Biochemist: What are the starting sequences?

Structural biologist: The target is an MmcQ/YjbR family DNA-binding protein from a Betaproteobacteria bacterium: MTDYASLVANLHAAGASVKPGKEVDQPFFSVTGKMIEVHGEDVQVFQYPSAAAADAQAAQISPSGTTVGTTKIHWVGPPHFFKTGSLLVLYVGDTDKVLKALDAALGPQFAGM

The starting design is a 63-residue minibinder: MLEVEIDEKLKKVTIYEDGKIIDQYFFKKIKYNIIKDILNIWLINEYEGEIDEEIFQYKLKKR

Modelled complex:
Amino acid sequence: MTDYASLVANLHAAGASVKPGKEVDQPFFSVTGKMIEVHGEDVQVFQYPSAAAADAQAAQISPSGTTVGTTKIHWVGPPHFFKTGSLLVLYVGDTDKVLKALDAALGPQFAGM
Amino acid sequence: MLEVEIDEKLKKVTIYEDGKIIDQYFFKKIKYNIIKDILNIWLINEYEGEIDEEIFQYKLKKR
């Protein structure tokens, strides 16, 4: 089972509404992501070719999430970065039910506000 | 309403909200895209060979 599919299954098991969306490209990440809607809010999912590749990308993200590599980012809302296996997940927002669903499915955020 | 004005002669970008200036920046190069309702403005500057990159995000529609 792919990590993307297991994420969707885990979110459903946590009681979240999940809708697939279109691809998303972030200039500071090395893979194309997929947008999903979790409780009506956009969440970006980036699947890497391995857990080691995902960890390498995650290591470039500052603890507050305000820099990735050498790029400074002025987010429109608070960023939250999660990782599990080969997945790196980004949610920009502060809706508790979304954060709780992501925490349940992915574990605690490793970077962000 | 969010509006963006790019002045290529002055190398200046101005962000308006409801007709009022909320931000202004200077740049050597500028890129932008829209992902869903989020405008990403990518400002690239260079100081003595060093690249300085910043991304500013704005929400196009209020909830």
């Amino acid at each position: 089972m792919t990590d993307y599919a297991s994420l969707v299954a885990n979110l459903h098991a946590a009681g979240a509404s999940v809708k697939p969306g279109k691809e998303v490209d972030q200039p500071f990440f090395s893979v194309t992501g997929k947008m999903i809607e979790v409780h009506g809010e956009d969440v970006q999912v980036f699947q890497y070719p391995s857990a080691a590749a995902a960890d390498a990308q995650a290591a470039q993200i500052s603890p507050s999430g305000t820099t990735v590599g050498t790029t400074k980012i002025h987010w429109v809302g608070p960023p939250h970065f999660f990782k599990t296996g080969s997945l790196l997940v980004l949610y920009v927002g502060d809706t508790d039910k979304v954060l709780k669903a992501l925490d349940a499915a992915l574990g605690p955020q490793f970077a962000g506000m | 309403m969010l509006e963006v004005e790019i002045d290529e002669k002055l190398k200046k970008v101005t962000i308006y909200e409801d007709g009022k200036i909320i931000d202004q920046y200077f740049f050597k190069k500028i890129k932008y895209n829209i992902i869903k309702d989020i405008l990403n403005i990518w400002l690239i500057n260079e100081y003595e060979g060093e690249i300085d990159e910043e991304i500013f995000q704005y929400k196009l529609k209020k909830r």

The structures and outcomes here are all computed, with no binding ever measured.

Biochemist: How does the design sit?

Structural biologist: Its fifth strand pairs with a target strand, as binder E53, I55 and Q57 make backbone hydrogen bonds to target K72 and H74. Nearby, binder I35 rests on target V24, binder W42 lies against target P27, and binder K36 forms salt bridges with target E37 and D42.

Biochemist: What does the first step, I55->W, do?

Structural biologist: It is predicted to destabilize the complex severely, leaving no reliable binding mode. The isoleucine nestles against target F28, T71 and I73, where tryptophan is probably too bulky to fit while the backbones stay paired.

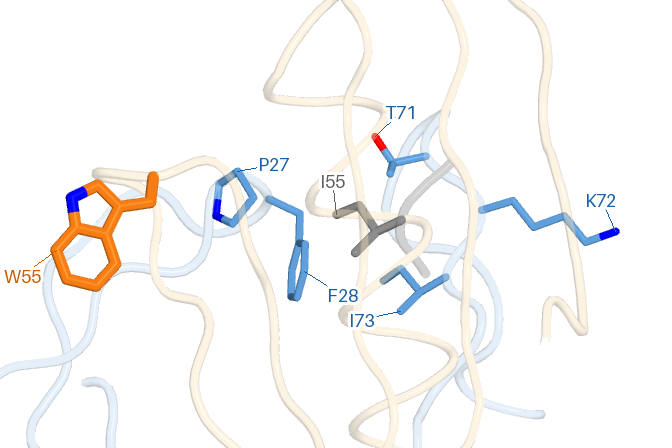
I55->W laid onto the earlier pose near target F28, T71 and I73, with the old side chain gray, the new one orange and target residues blue. Throughout, dashed lines are the polar contacts of just the one model drawn; the discussion ignores those that don't recur across predictions.

Biochemist: And N33->Q, in the third strand?

Structural biologist: That is predicted to boost binding. Asparagine makes no lasting contact, whereas glutamine brushes target D25 and P27, and binder I55 now meets P27 too. The extra methylene plausibly brings the amide within reach of this loop. Q33 enters the working design.

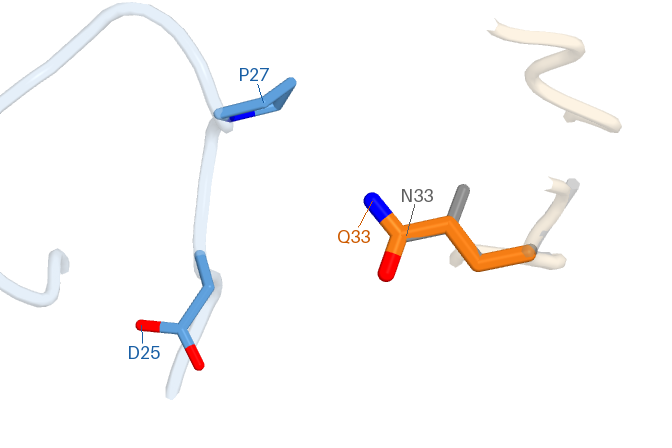
N33->Q beside target D25 and P27.

Biochemist: How about E53->D?

Structural biologist: It is predicted to be tolerated, with little change. The shorter acid keeps its backbone pairing and packing but loses the hydrogen bond to target T71. Binder E54 slips off target K72, while binder I51 meets K72 and binder D52 bonds to target T70, perhaps compensating. E53 stays.

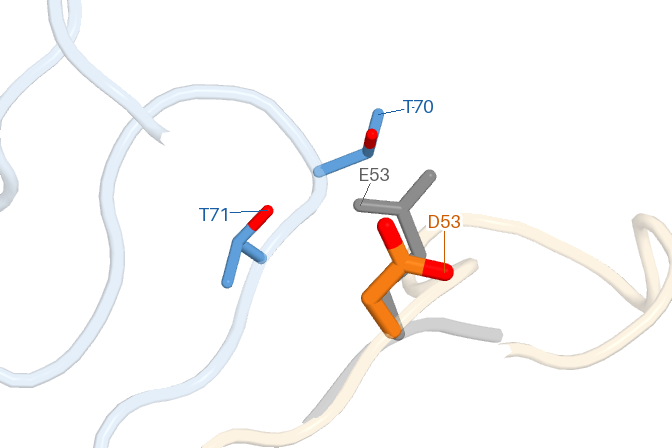
E53->D beside target T70 and T71.

Biochemist: What happens with F56->N?

Structural biologist: Binding is predicted to diminish sharply, and the binder's placement becomes uncertain. Phenylalanine lies against target H74, and a small amide probably cannot replace that broad ring surface.

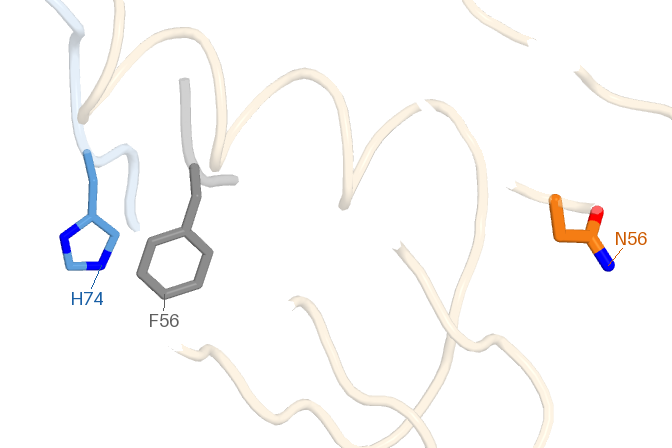
F56->N laid onto the earlier pose beside target H74.

Biochemist: And E54->F?

Structural biologist: This replacement is predicted to be very damaging, with no dependable docking. Glutamate lies along target K72 and hydrogen-bonds to target H74. Phenylalanine cannot make that bond, and presumably suits a lysine neighbor less well than an acid does.

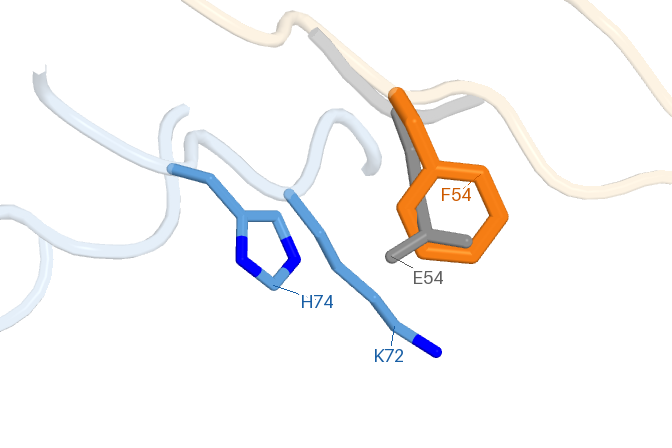
E54->F with target K72 and H74.

Biochemist: What about K36->R, in the loop?

Structural biologist: It is predicted to destabilize the complex greatly, and no convincing arrangement emerges. In the working design, the lysine packs against target D42 and forms a salt bridge with it. Arginine keeps the charge, so its larger, flat tip may be the difficulty.

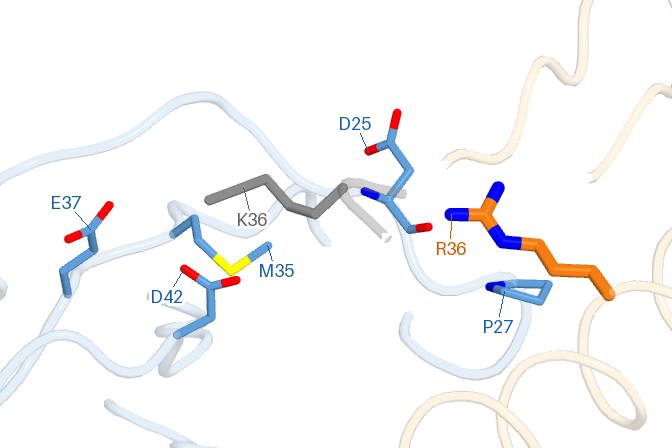
K36->R laid onto the earlier pose near target M35, E37 and D42.

Biochemist: How does N40->Q fare, in the fourth strand?

Structural biologist: It is predicted to be advantageous. Asparagine has no steady partner, but glutamine hydrogen-bonds to target Q26, and binder I35 gains packing against target M35. The longer side chain seems to span a gap the shorter one cannot. Q40 joins Q33 in the working design.

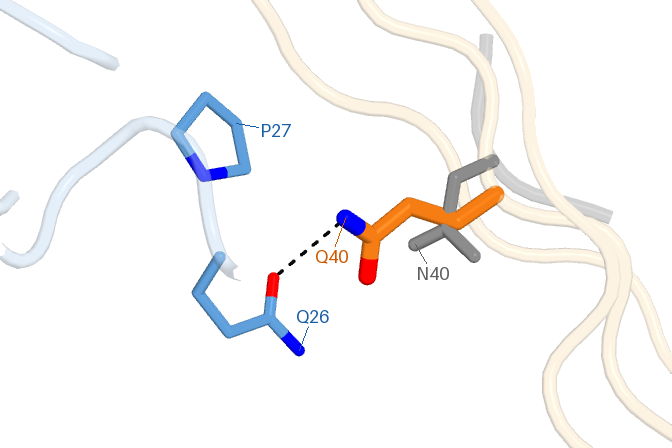
N40->Q beside target Q26 and P27.

Biochemist: And E17->D?

Structural biologist: Predicted binding is essentially unchanged. This position in the second strand makes no sustained target contact with either acid, so E17 remains.

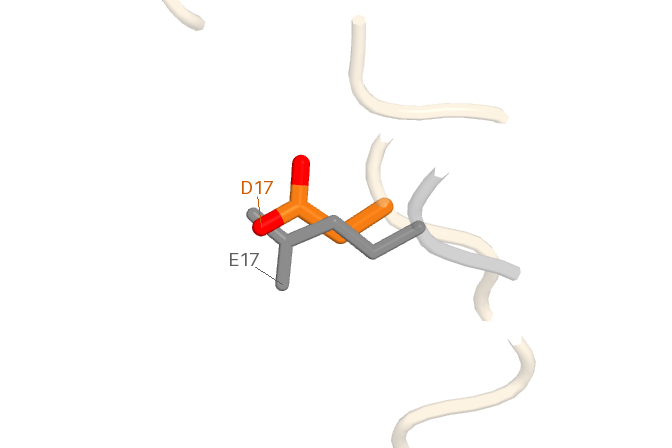
E17->D, with no target residue close enough to draw.

Biochemist: What does F56->Y do?

Structural biologist: It is predicted to be tolerated, without a clear gain. Tyrosine rests on target H74 just as phenylalanine does, and its hydroxyl finds no partner on the target. Together with the asparagine result, this suggests the ring is what matters. F56 is kept.

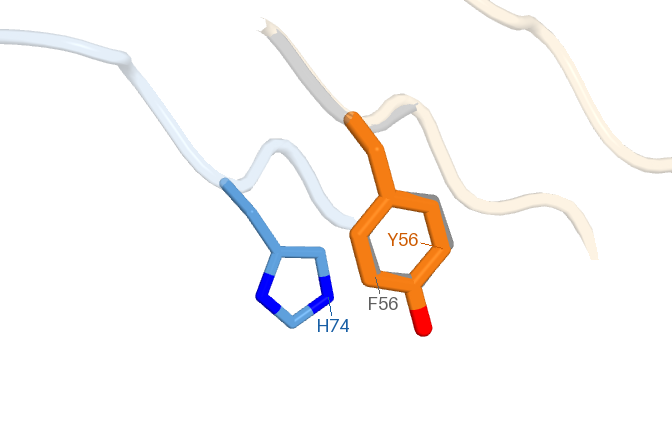
F56->Y beside target H74.

Biochemist: And Y58->Q, further along that strand?

Structural biologist: That is predicted to diminish binding drastically, with no trustworthy fit. The tyrosine only grazes target V76, so its contacts don't explain the loss. It might support the binder's own fold.

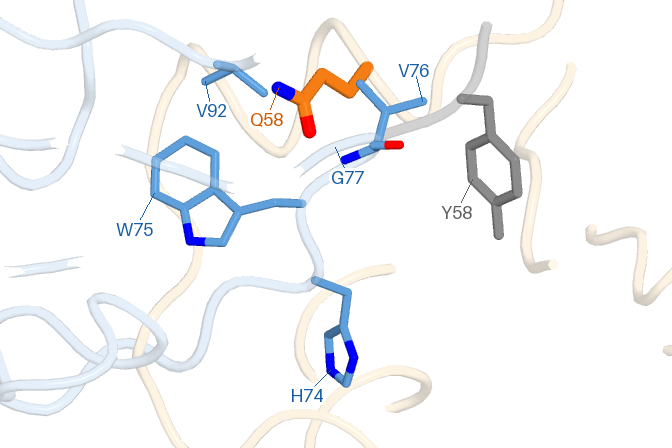
Y58->Q laid onto the earlier pose near target W75, V76 and V92.

Biochemist: What comes of I55->Y?

Structural biologist: It is predicted to be highly damaging, and the binder finds no settled position. Isoleucine now contacts target P27, F28, T71 and I73. As with tryptophan, a large, rigid ring probably overfills that space.

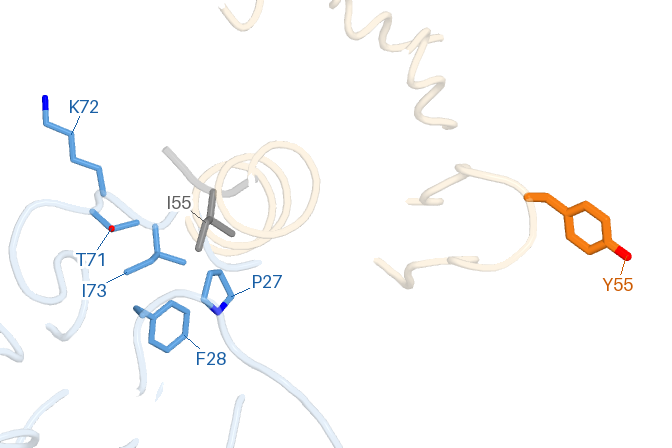
I55->Y laid onto the earlier pose among target P27, F28, T71 and I73.

Biochemist: And I38->L?

Structural biologist: This step is predicted to destabilize the complex badly, leaving its geometry in doubt. Isoleucine, in the fourth strand, packs against target V76. Leucine is the same size but branches further from the backbone, so it may fit less well or favor the strand less.

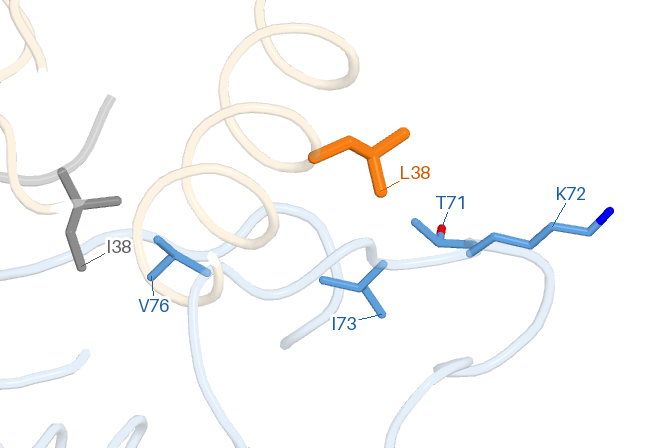
I38->L laid onto the earlier pose near target I73 and V76.

Biochemist: How does E53->R turn out?

Structural biologist: It is predicted to be tolerated, leaving binding about level. Arginine preserves the packing on target T71 and the backbone bond to target K72, while the side-chain hydrogen bond moves from T71 to target T70. The sign of the charge seems unimportant here. The working design retains E53.

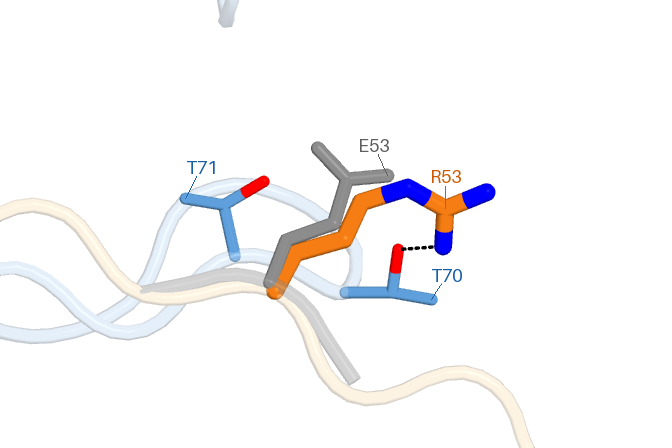
E53->R beside target T70 and T71.

Biochemist: And E53->I?

Structural biologist: Binding is predicted to diminish steeply, with no credible docked structure. Glutamate hydrogen-bonds to target T71, but losing that bond cannot be the whole explanation, since aspartate manages without it. Isoleucine's nonpolar, branched side chain may sit poorly beside the target's threonines.

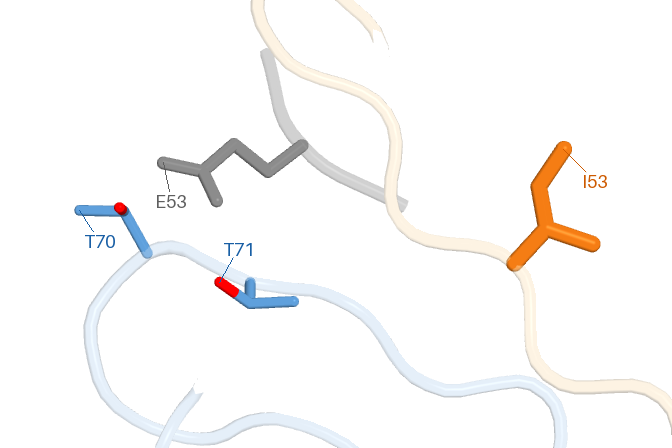
E53->I laid onto the earlier pose beside target T70 and T71.

Biochemist: What about Q40->I?

Structural biologist: It is predicted to be very damaging. The hydrogen bond to target Q26 gives way to a glancing contact. Binder I35 also loses target M35, and binder Q57 loses its bond to the backbone of target V76. Glutamine's combination of reach and polarity appears to steady the wider interface.

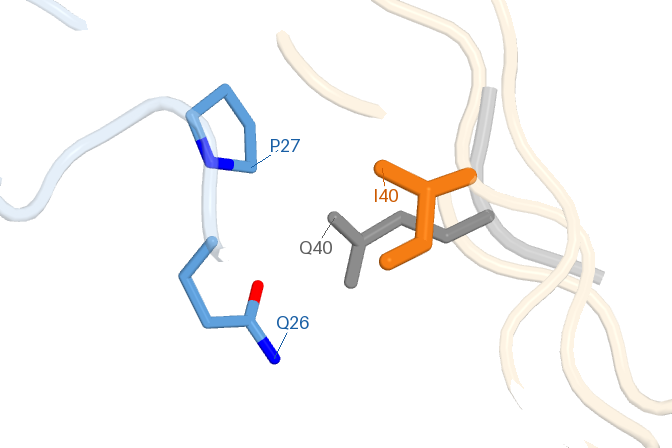
Q40->I beside target Q26 and P27.

Biochemist: And W42->R?

Structural biologist: That is predicted to stabilize the complex. Both side chains pack against target P27, so the contacts don't account for the gain. Arginine's charge might suit the acidic target residues in this region, but no new salt bridge appears. R42 is carried forward.

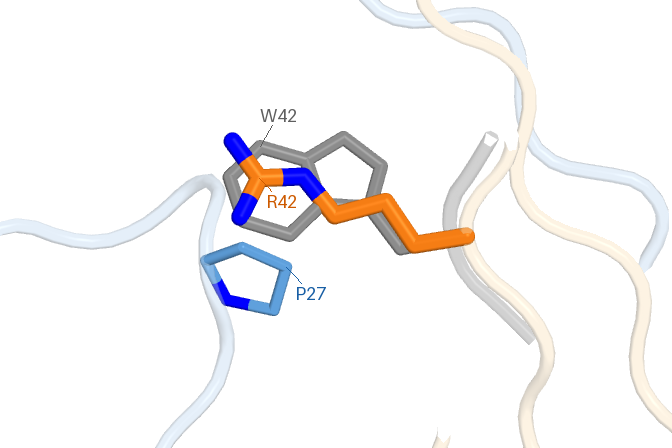
W42->R beside target P27.

Biochemist: Which design is best overall?

Structural biologist: The one with N33->Q + N40->Q + W42->R, which is predicted to bind far better than the start. Its interface is modelled with confidence, and binder Q33 now hydrogen-bonds to the backbone of target D25.

Its sequence is: MLEVEIDEKLKKVTIYEDGKIIDQYFFKKIKYQIIKDILQIRLINEYEGEIDEEIFQYKLKKR

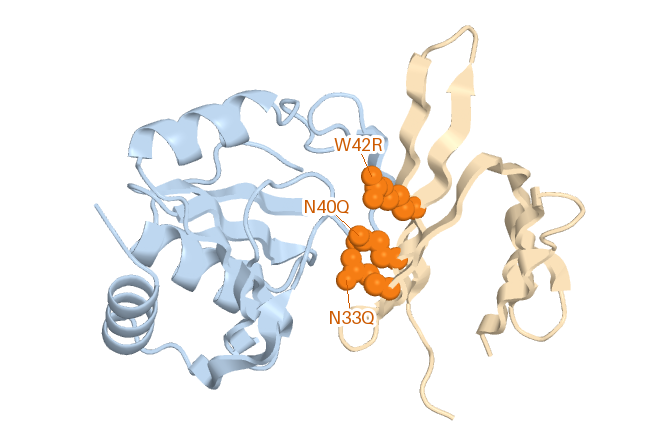
The whole final complex, with the target pale blue, the binder pale orange and side chains that differ from the start as orange spheres.

Biochemist: So what does this target want from a binder?

Structural biologist: The predictions favor a strand paired with target K72 and H74 through binder positions 53, 55 and 57. Along it, they prefer a polar side chain of either charge at 53, glutamate at 54, compact isoleucine at 55, an aromatic ring at 56 to meet target H74, and tyrosine at 58. They also favor keeping binder I38 against target V76 and binder K36 against target D42.

Facing the target loop from D25 to P27, long polar side chains do best: glutamine at binder positions 33 and 40, and arginine at 42. The replacements to avoid are large rings at 55, phenylalanine at 54, isoleucine at 40 or 53, and amides in place of the rings at 56 and 58. Even the conservative-looking K36->R and I38->L are predicted to be very damaging.